# Substitutions in a minibinder against an Enterobacteriaceae AMP-binding protein

The target is an AMP-binding protein from Enterobacteriaceae, possibly a single domain of it.

Target sequence: DPRTSARLIQRHRVSVVHFVPSMLNLFVEYLEMKQDPRLTASLRLVFSSGEKLTVHSVARFYQSVAQGDLINLYGPTEAAIDVSH

Starting binder sequence: SEAAEFAYNLQNILVPVDEPGGEEALNKLLKQIPEQLGISKMTLAQLKAVIDRLEEKAAKESNPKMKKAYLKIRKVFLDEYKRKAQ

Co-folded model of the target and the binder:
Amino acid sequence: DPRTSARLIQRHRVSVVHFVPSMLNLFVEYLEMKQDPRLTASLRLVFSSGEKLTVHSVARFYQSVAQGDLINLYGPTEAAIDVSH
Amino acid sequence: SEAAEFAYNLQNILVPVDEPGGEEALNKLLKQIPEQLGISKMTLAQLKAVIDRLEEKAAKESNPKMKKAYLKIRKVFLDEYKRKAQ
Repeated sequence: DPRTSARLIQRHRVSVVHFVPSMLNLFVEYLEMKQDPRLTASLRLVFSSGEKLTVHSVARFYQSVAQGDLINLYGPTEAAIDVSH
Repeated sequence: SEAAEFAYNLQNILVPVDEPGGEEALNKLLKQIPEQLGISKMTLAQLKAVIDRLEEKAAKESNPKMKKAYLKIRKVFLDEYKRKAQ
């Protein structure tokens, strides 16, 4: 449940997370709906399980979590690992 | 307990490094990174990019527990880099 994850991240100032790709996608969708950067202000580093992420999905992540680094082995190689903007 | 909530399930882990249970959650993440991310498939350039980024983040980090977390995570990727570069 991405709502529960966001609540835990905010309340406990979670800084590092790992989500399987299906949960990461739901989480990003939830963040886009809420438009509340306080939910994820503590996030610094996000890992995905290494299943493929599209360039679009990576871009959506950074629109919501601009300060975090996303590391994914199977996504667009340069974009998923290199989080420079 | 709240610590159990941080290990959301076996495949989703939340690491609140400054709270009780955060070290345990970090340890679970460290065990999963090699298998779940498939780091053996990463090129030397990809591994180096992650290693260098984590070192940069650790160097800028003022929180000692978070700094340690970055360095522990970096070590996982560094170990693989060394094995692949032999």

All structures and binding changes described here are computational predictions rather than measurements.

## The binder's helices and strand

Trial 1. Introduced into the starting design, the initial incumbent, K41R+L54F produces a predicted loss in binding. Binder Lys41, in a loop, only grazes target Tyr74, and arginine finds no lasting partner. In helix 3, Phe54 keeps the leucine's contact with target Leu45 and extends to Ile71. Binder Val50 and Phe77 lose target Ile71 and Phe47, respectively, so the larger ring may be displacing its neighbors.

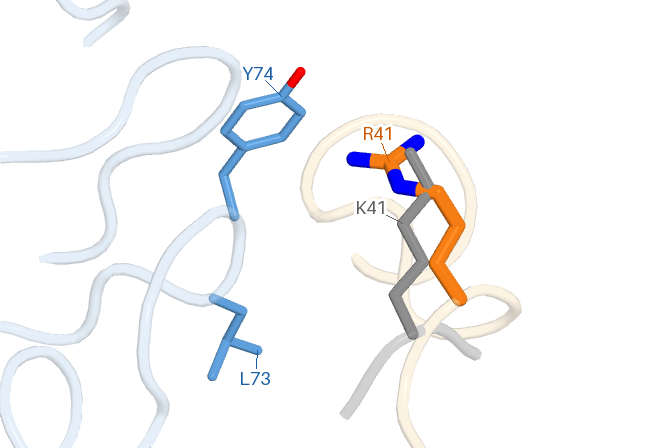
K41R near target Leu73 and Tyr74, with the old side chain in gray, the new one in orange and target residues in blue. Here and below, any dashes link polar atoms that lie close in one sampled model; only those that persist from model to model count as bonds in the text.

Trial 2. After G38Y+R53N, modelled binding moves sharply downward relative to the incumbent. Binder Arg53, in helix 3, forms a salt bridge with target Asp69 and rests against Val83. The shorter, neutral asparagine retains only Val83. In helix 2, Tyr38 gains nothing stable in place of the glycine's faint contact with target Leu73. The missing charge pair is a plausible cause, although the tyrosine may contribute.

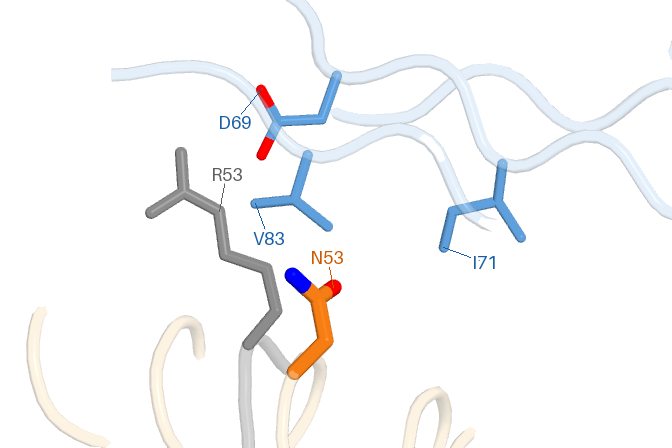
R53N with target Asp69, Ile71 and Val83.

Trial 3. F6K+V15A is predicted to be unfavorable for binding. Binder Phe6, in helix 1, lies against target His12, a contact lysine does not keep. Binder Val15 pairs its backbone with target Ser15 and Val16, whereas Ala15 merely brushes Arg13 and Val14, and the binder moves. Alanine favors a β-strand less than valine does, which may loosen the pairing.

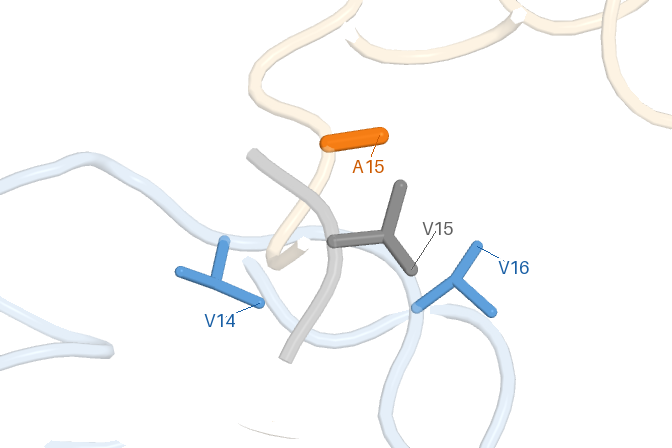
V15A with target Val14 and Val16.

Trial 4. Predicted affinity following M66Q+Y70P turns out much lower. In the incumbent's helix 4, Met66 covers target Ser15 and Val16, and Tyr70 covers Leu45. The variant cannot be placed reliably, so its contacts are unknown. Proline lacks the backbone NH that a helix needs and may disrupt this one, while glutamine is a more polar cover for valine.

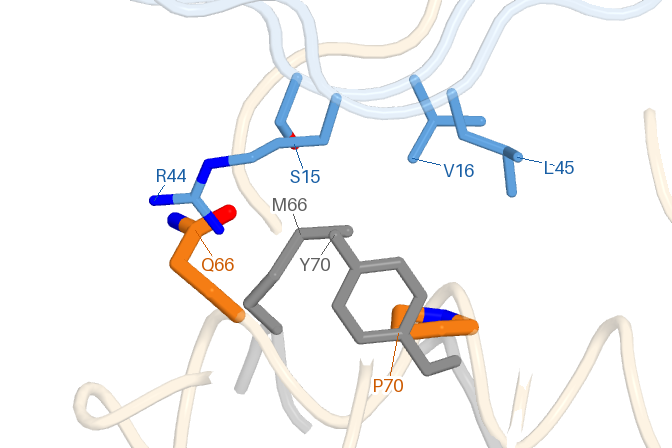
M66Q+Y70P laid onto the incumbent's pose, with target Ser15, Val16, Arg44 and Leu45.

Trial 5. After L29F+L37Y, the computed affinity is about the same, and the incumbent stays. Both positions lie in binder helix 2. Phe29 settles against target Val16 and Phe47, which the leucine only skims, while Tyr37 exchanges the leucine's Phe47 and Ser49 contacts for His18 and Leu73. Binder helix 3 gains a hydrogen bond to the target Gly75 backbone but loses contacts with Ile81 and Val83, so gains and losses may cancel.

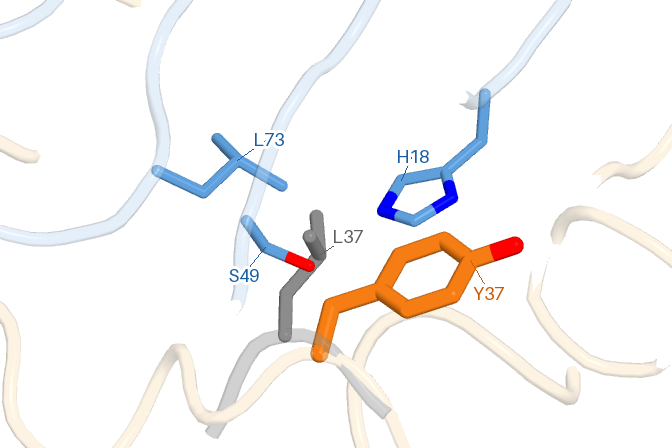
L37Y with target His18, Ser49 and Leu73, the incumbent laid onto the new pose.

Trial 6. If E5Y+L14E is engineered into this binder, the target is expected to find it a looser partner. Binder Leu14, on the strand, sits among target Leu8, Val14, Val17 and Phe19. Glutamate holds none of these, probably because burying a charge in a hydrophobic pocket is costly. The binder is repositioned, and Tyr5 in helix 1 meets target Val20, whereas Glu5 meets Leu8.

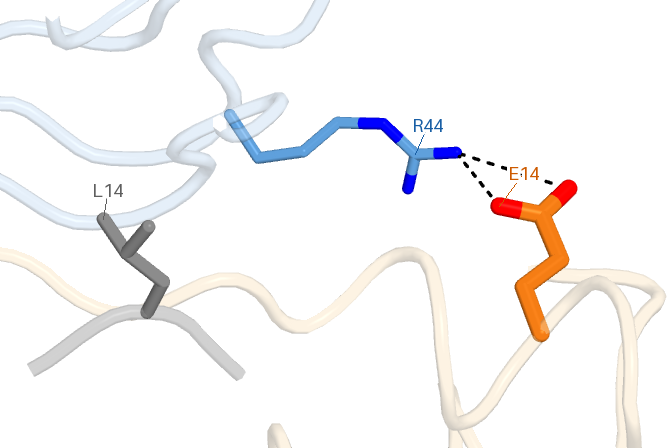
L14E with target Arg44, the incumbent laid onto the new pose.

## Around target His18 and Phe47

Trial 7. Introduced into the incumbent, F6Q+I13K produces no net change in predicted binding and is not kept. On the binder strand, Lys13 preserves the isoleucine's backbone pairing with target His18 and also lies against that residue. Gln6 gives up target His12, and binder Gln11 and Asn12 lose contacts too. New salt bridges from binder Glu5 and Glu19 to target Arg11 and Arg13 may compensate.

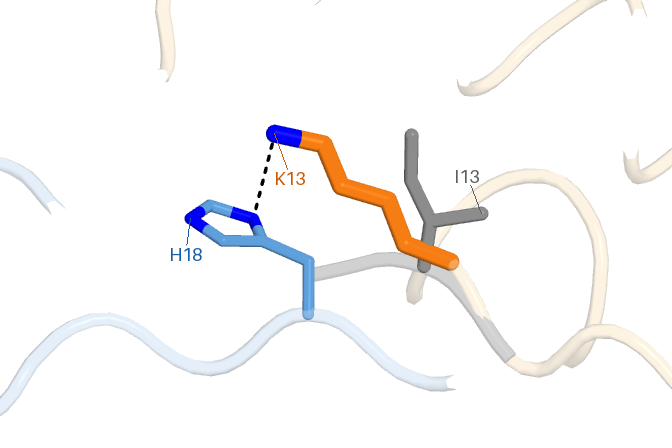
I13K with target His18.

Trial 8. With L29K+L54F, modelled binding falls far below that of the incumbent. No dependable arrangement of the complex emerges. In the incumbent, Leu29 lies at the edge of target Val16, His18 and Phe47, a largely nonpolar setting for a lysine, and Leu54 meets Leu45. L54F also appears in the milder loss of trial 1, which suggests that Lys29 adds a penalty, though neither is tested alone.

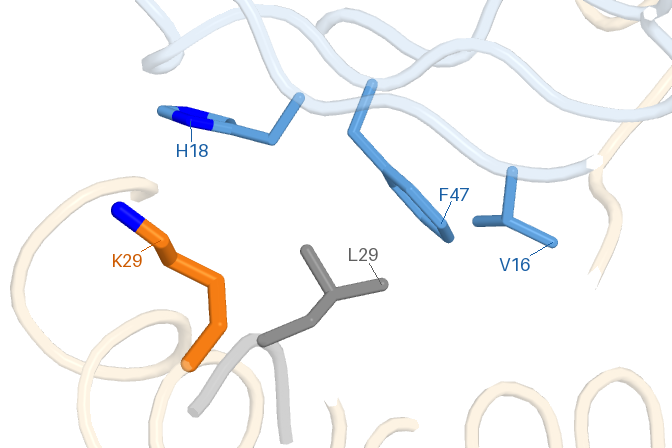
L29K laid onto the incumbent's pose, with target Val16, His18 and Phe47.

Trial 9. V15T+F77W has an unfavorable predicted effect on binding. In binder helix 4, Trp77 retains the phenylalanine's contact with target Phe47. Thr15, however, loses the valine's pairing with target Ser15 and Val16, and the binder adopts a different position. Threonine suits strands and resembles valine in shape, so this result and that with alanine may reflect a need for nonpolar bulk beside target Val16.

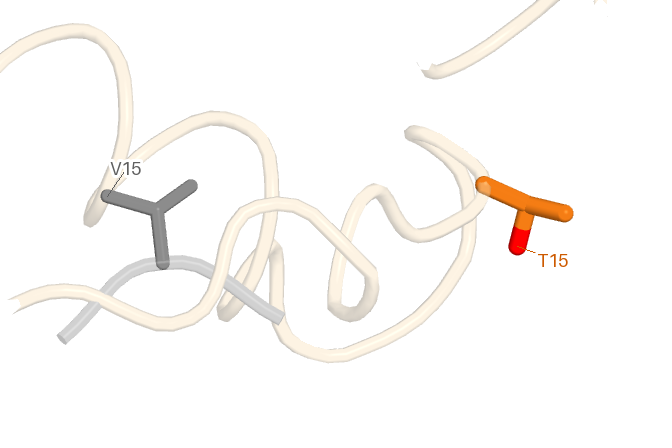
V15T, with the incumbent laid onto the new pose and no target residue near enough to draw.

Trial 10. Computed affinity following I13F+Q36E comes out lower. Binder Phe13 keeps the backbone pairing with target His18 and adds side-chain contact there. Glu36 in helix 2, like the glutamine, remains marginal near target His18 and Ser49. Binder Leu14 gains target Ile9 but loses Phe19, and Asn12 loses Met23, suggesting that the ring disturbs the seating of the strand.

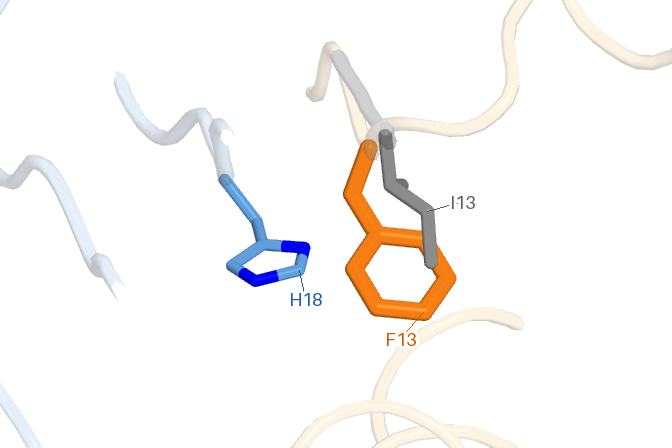
I13F with target His18.

Trial 11. After L29V+I33M, the predicted affinity is essentially the same, and the incumbent is retained. In binder helix 2, Val29 loses the leucine's faint contacts, and neither isoleucine nor methionine at position 33 engages the target consistently. The binder moves, with Asn12 leaving target Phe19, Val20 and Met23 while Ile13 gains His18 and Val17 bonds to Ser15. The contacts do not clearly explain why this costs nothing.

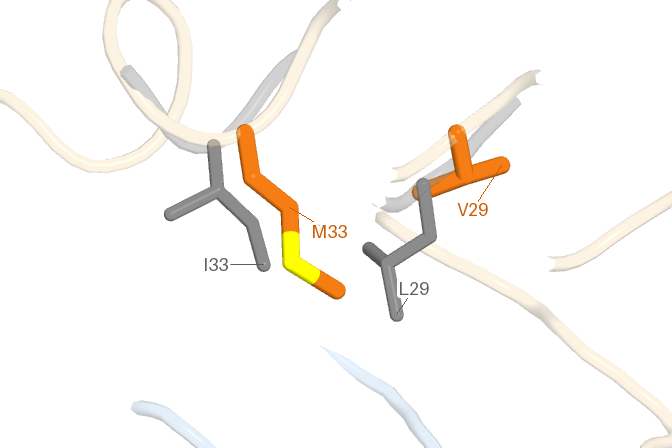
L29V+I33M, with the incumbent laid onto the new pose and no target residue within drawing range.

Trial 12. With E5S+I13W, the binder is expected to be a looser partner for the target. Ser5 drops the glutamate's contact with target Leu8. Trp13 keeps the backbone pairing with target His18 and spreads over Val17 and His18. As with Phe13, binder Leu14 loses target Phe19 and Asn12 loses Met23. An aromatic ring here may therefore gain contact at its neighbors' expense, whereas the slender lysine is tolerated.

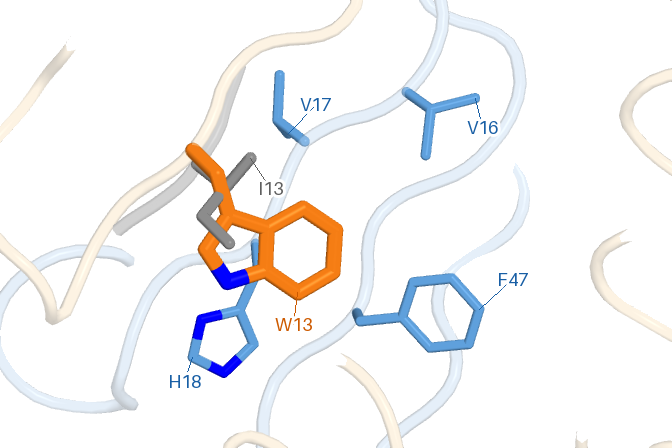
I13W with target Val16, Val17, His18 and Phe47.

Trial 13. Introduced into the incumbent, N9K+Q32F leaves predicted binding about where it was and is not adopted. Binder loop position 9 has no persistent partner as asparagine or lysine. In helix 2, Phe32 reaches target His18, which the glutamine does not. That gain may be offset as binder Phe6, Asn12 and Pro16 lose target His12, Met23 and Val14, respectively.

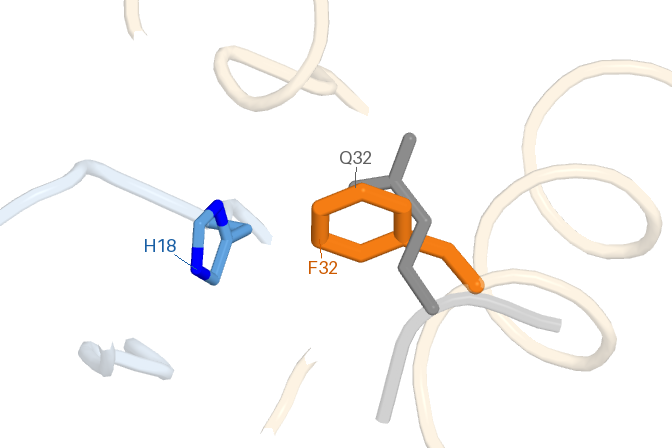
Q32F with target His18.

## The loop beside target His12 and the binder's helical face

Trial 14. After P16D+Y70W, modelled binding moves downward relative to the incumbent. Binder Pro16, just after the strand, rests on target His12 and Val14, and aspartate replaces these contacts with a backbone hydrogen bond to Arg13. Trp70 broadens the tyrosine's Leu45 contact to include target Val16 and Arg44. The binder is displaced and Asn12 loses target Phe19 and Val20, perhaps because the loop is less rigid or the larger ring needs room.

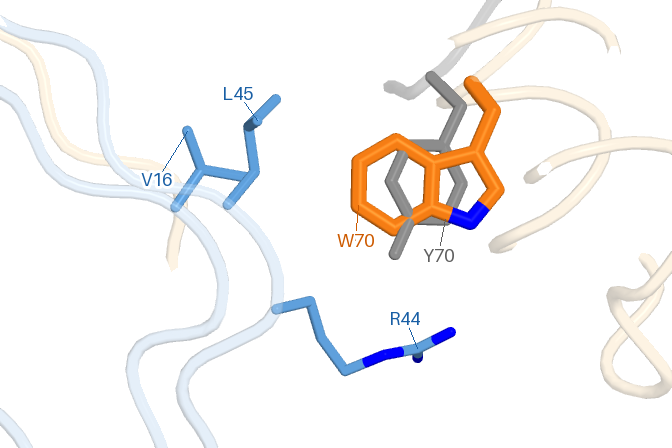
Y70W with target Val16, Arg44 and Leu45.

Trial 15. E19W+A49P is computed to be unfavorable. In the binder loop, Trp19 lies against target His12 as the glutamate does. In helix 3, Pro49 loses the alanine's slight contact with target Ile81. Binder Phe6 loses target His12, and Asn12 loses Val20 and Met23. Crowding by the tryptophan or distortion of the helix by proline could be responsible.

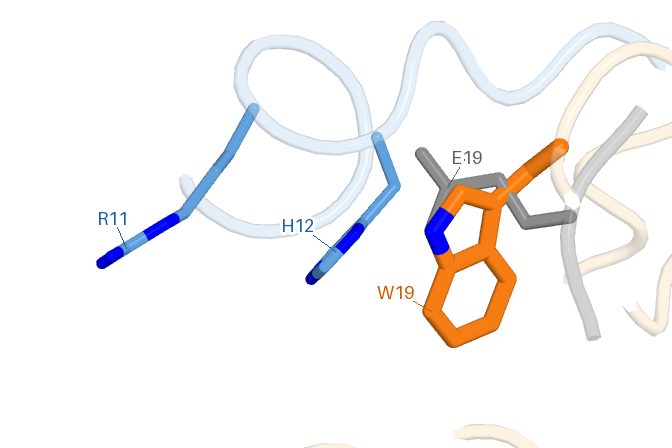
E19W with target Arg11 and His12.

Trial 16. Predicted affinity following E19D+Q36H turns out practically unchanged, so the incumbent stands. Binder Asp19 stays against target His12 and adds a hydrogen bond to it, while His36 gives up the glutamine's marginal contacts. The shorter acid appears to fit, but neither its bond nor a new backbone bond between binder Gln11 and target Val20 yields a net benefit.

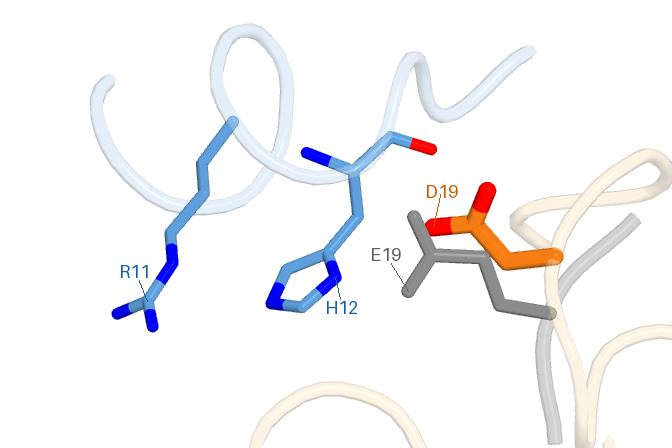
E19D with target Arg11 and His12.

Trial 17. After Q32M+I51V, the predicted affinity is higher, and the variant becomes the incumbent. Neither position, in binder helices 2 and 3, holds a stable target contact before or after. Elsewhere, binder Ile33 gains target Leu73 and Lys57 gains Leu45, while Glu61 loses its salt bridge to Arg44. The helices may settle differently, but the contacts give no direct explanation.

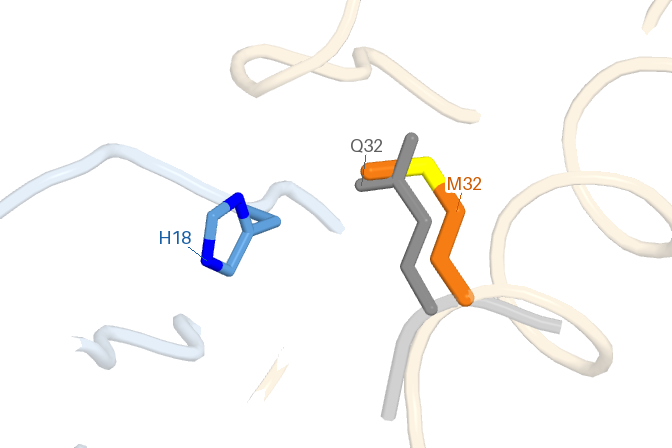
Q32M with target His18.

Trial 18. If I39K+K57R is engineered into the new incumbent, the target is expected to find it a tighter partner, and both substitutions are carried forward. In binder helix 3, Arg57 keeps the lysine's salt bridge with target Asp69, trades Leu45 for contact with Arg44, and adds a hydrogen bond to the Gln67 backbone. Arginine's broader hydrogen-bonding group may outweigh the like charge of Arg44.

In helix 2, Lys39 loses the isoleucine's faint contact with target Leu73. Binder Met32 now meets target His18, and Gln36 takes over Ser49 and Leu73 from Leu37. Either substitution could account for the gain.

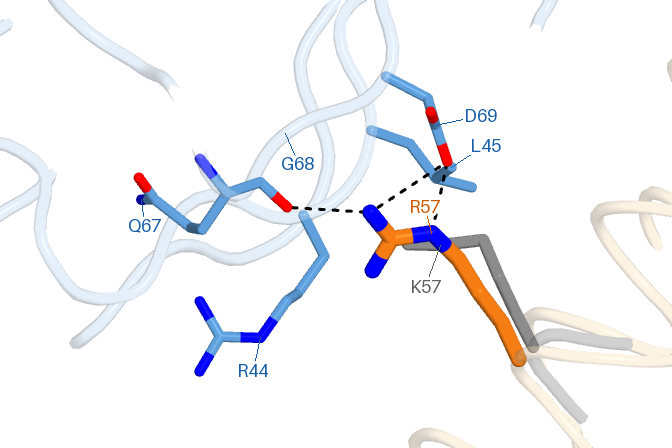
K57R with target Arg44, Leu45, Gln67, Gly68 and Asp69.

Trial 19. Introduced into the incumbent, L29R+I33L produces a large predicted loss in binding. In the incumbent's helix 2, Leu29 and Ile33 both now contact target Phe47, and Ile33 also meets Leu73. Arg29 turns instead to hydrogen-bond with target His18, Leu33 only grazes Leu73, and binder Gln11 loses its own bond to His18. Together with trial 8, this suggests that a positive charge at position 29 is a poor replacement for hydrophobic cover.

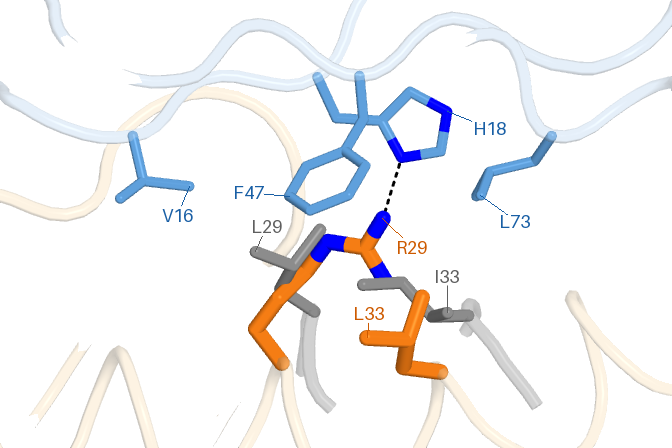
L29R+I33L with target Val16, His18, Phe47 and Leu73.

## The interface as a whole

The best design is that of trial 18, carrying Q32M+I39K+I51V+K57R. It is predicted to bind far better than the starting design, with a confidently modelled interface.

Final binder sequence: SEAAEFAYNLQNILVPVDEPGGEEALNKLLKMIPEQLGKSKMTLAQLKAVVDRLEERAAKESNPKMKKAYLKIRKVFLDEYKRKAQ

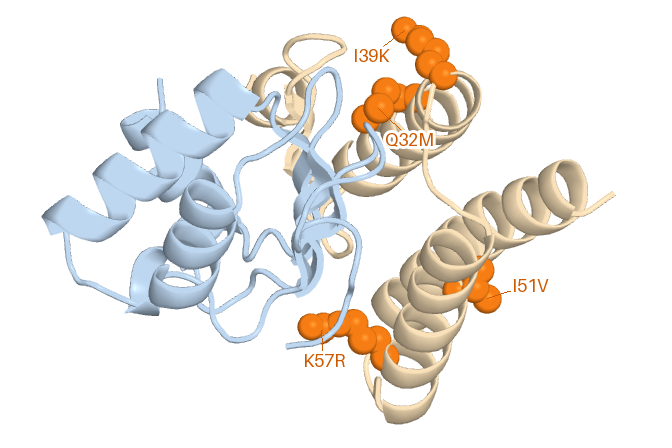
The final complex, with the target in pale blue, the binder in pale orange and side chains that differ from the start as orange spheres.

The predictions favor a binder strand paired with target Ser15, Val16 and His18. Along it, they favor a nonpolar, branched Val15, a hydrophobic Leu14 in the pocket formed by target Leu8, Val14, Val17 and Phe19, and a nonaromatic residue at position 13. Binder Asn12 and Pro16 supply flanking contacts, and either acid fits at position 19 beside target His12.

On the helical face, they favor hydrophobic cover of the target's strands: binder Leu29, Ile33, Ile73 and Phe77 over target Phe47, Leu54 and Tyr70 over Leu45, Val50 over Ile71, and Met66 over Val16. Target Asp69 is best served by long basic side chains, here binder Arg53 and Arg57.

Because substitutions are tested in pairs, each preference is an inference. With that limit, the predictions argue against charge at binder positions 14 and 29, alanine or threonine at 15, aromatic rings at 13 and 54, loss of the positive charge at 53, and proline within helices 3 and 4. They also give little reward to larger side chains that add contacts of their own while unseating the strand.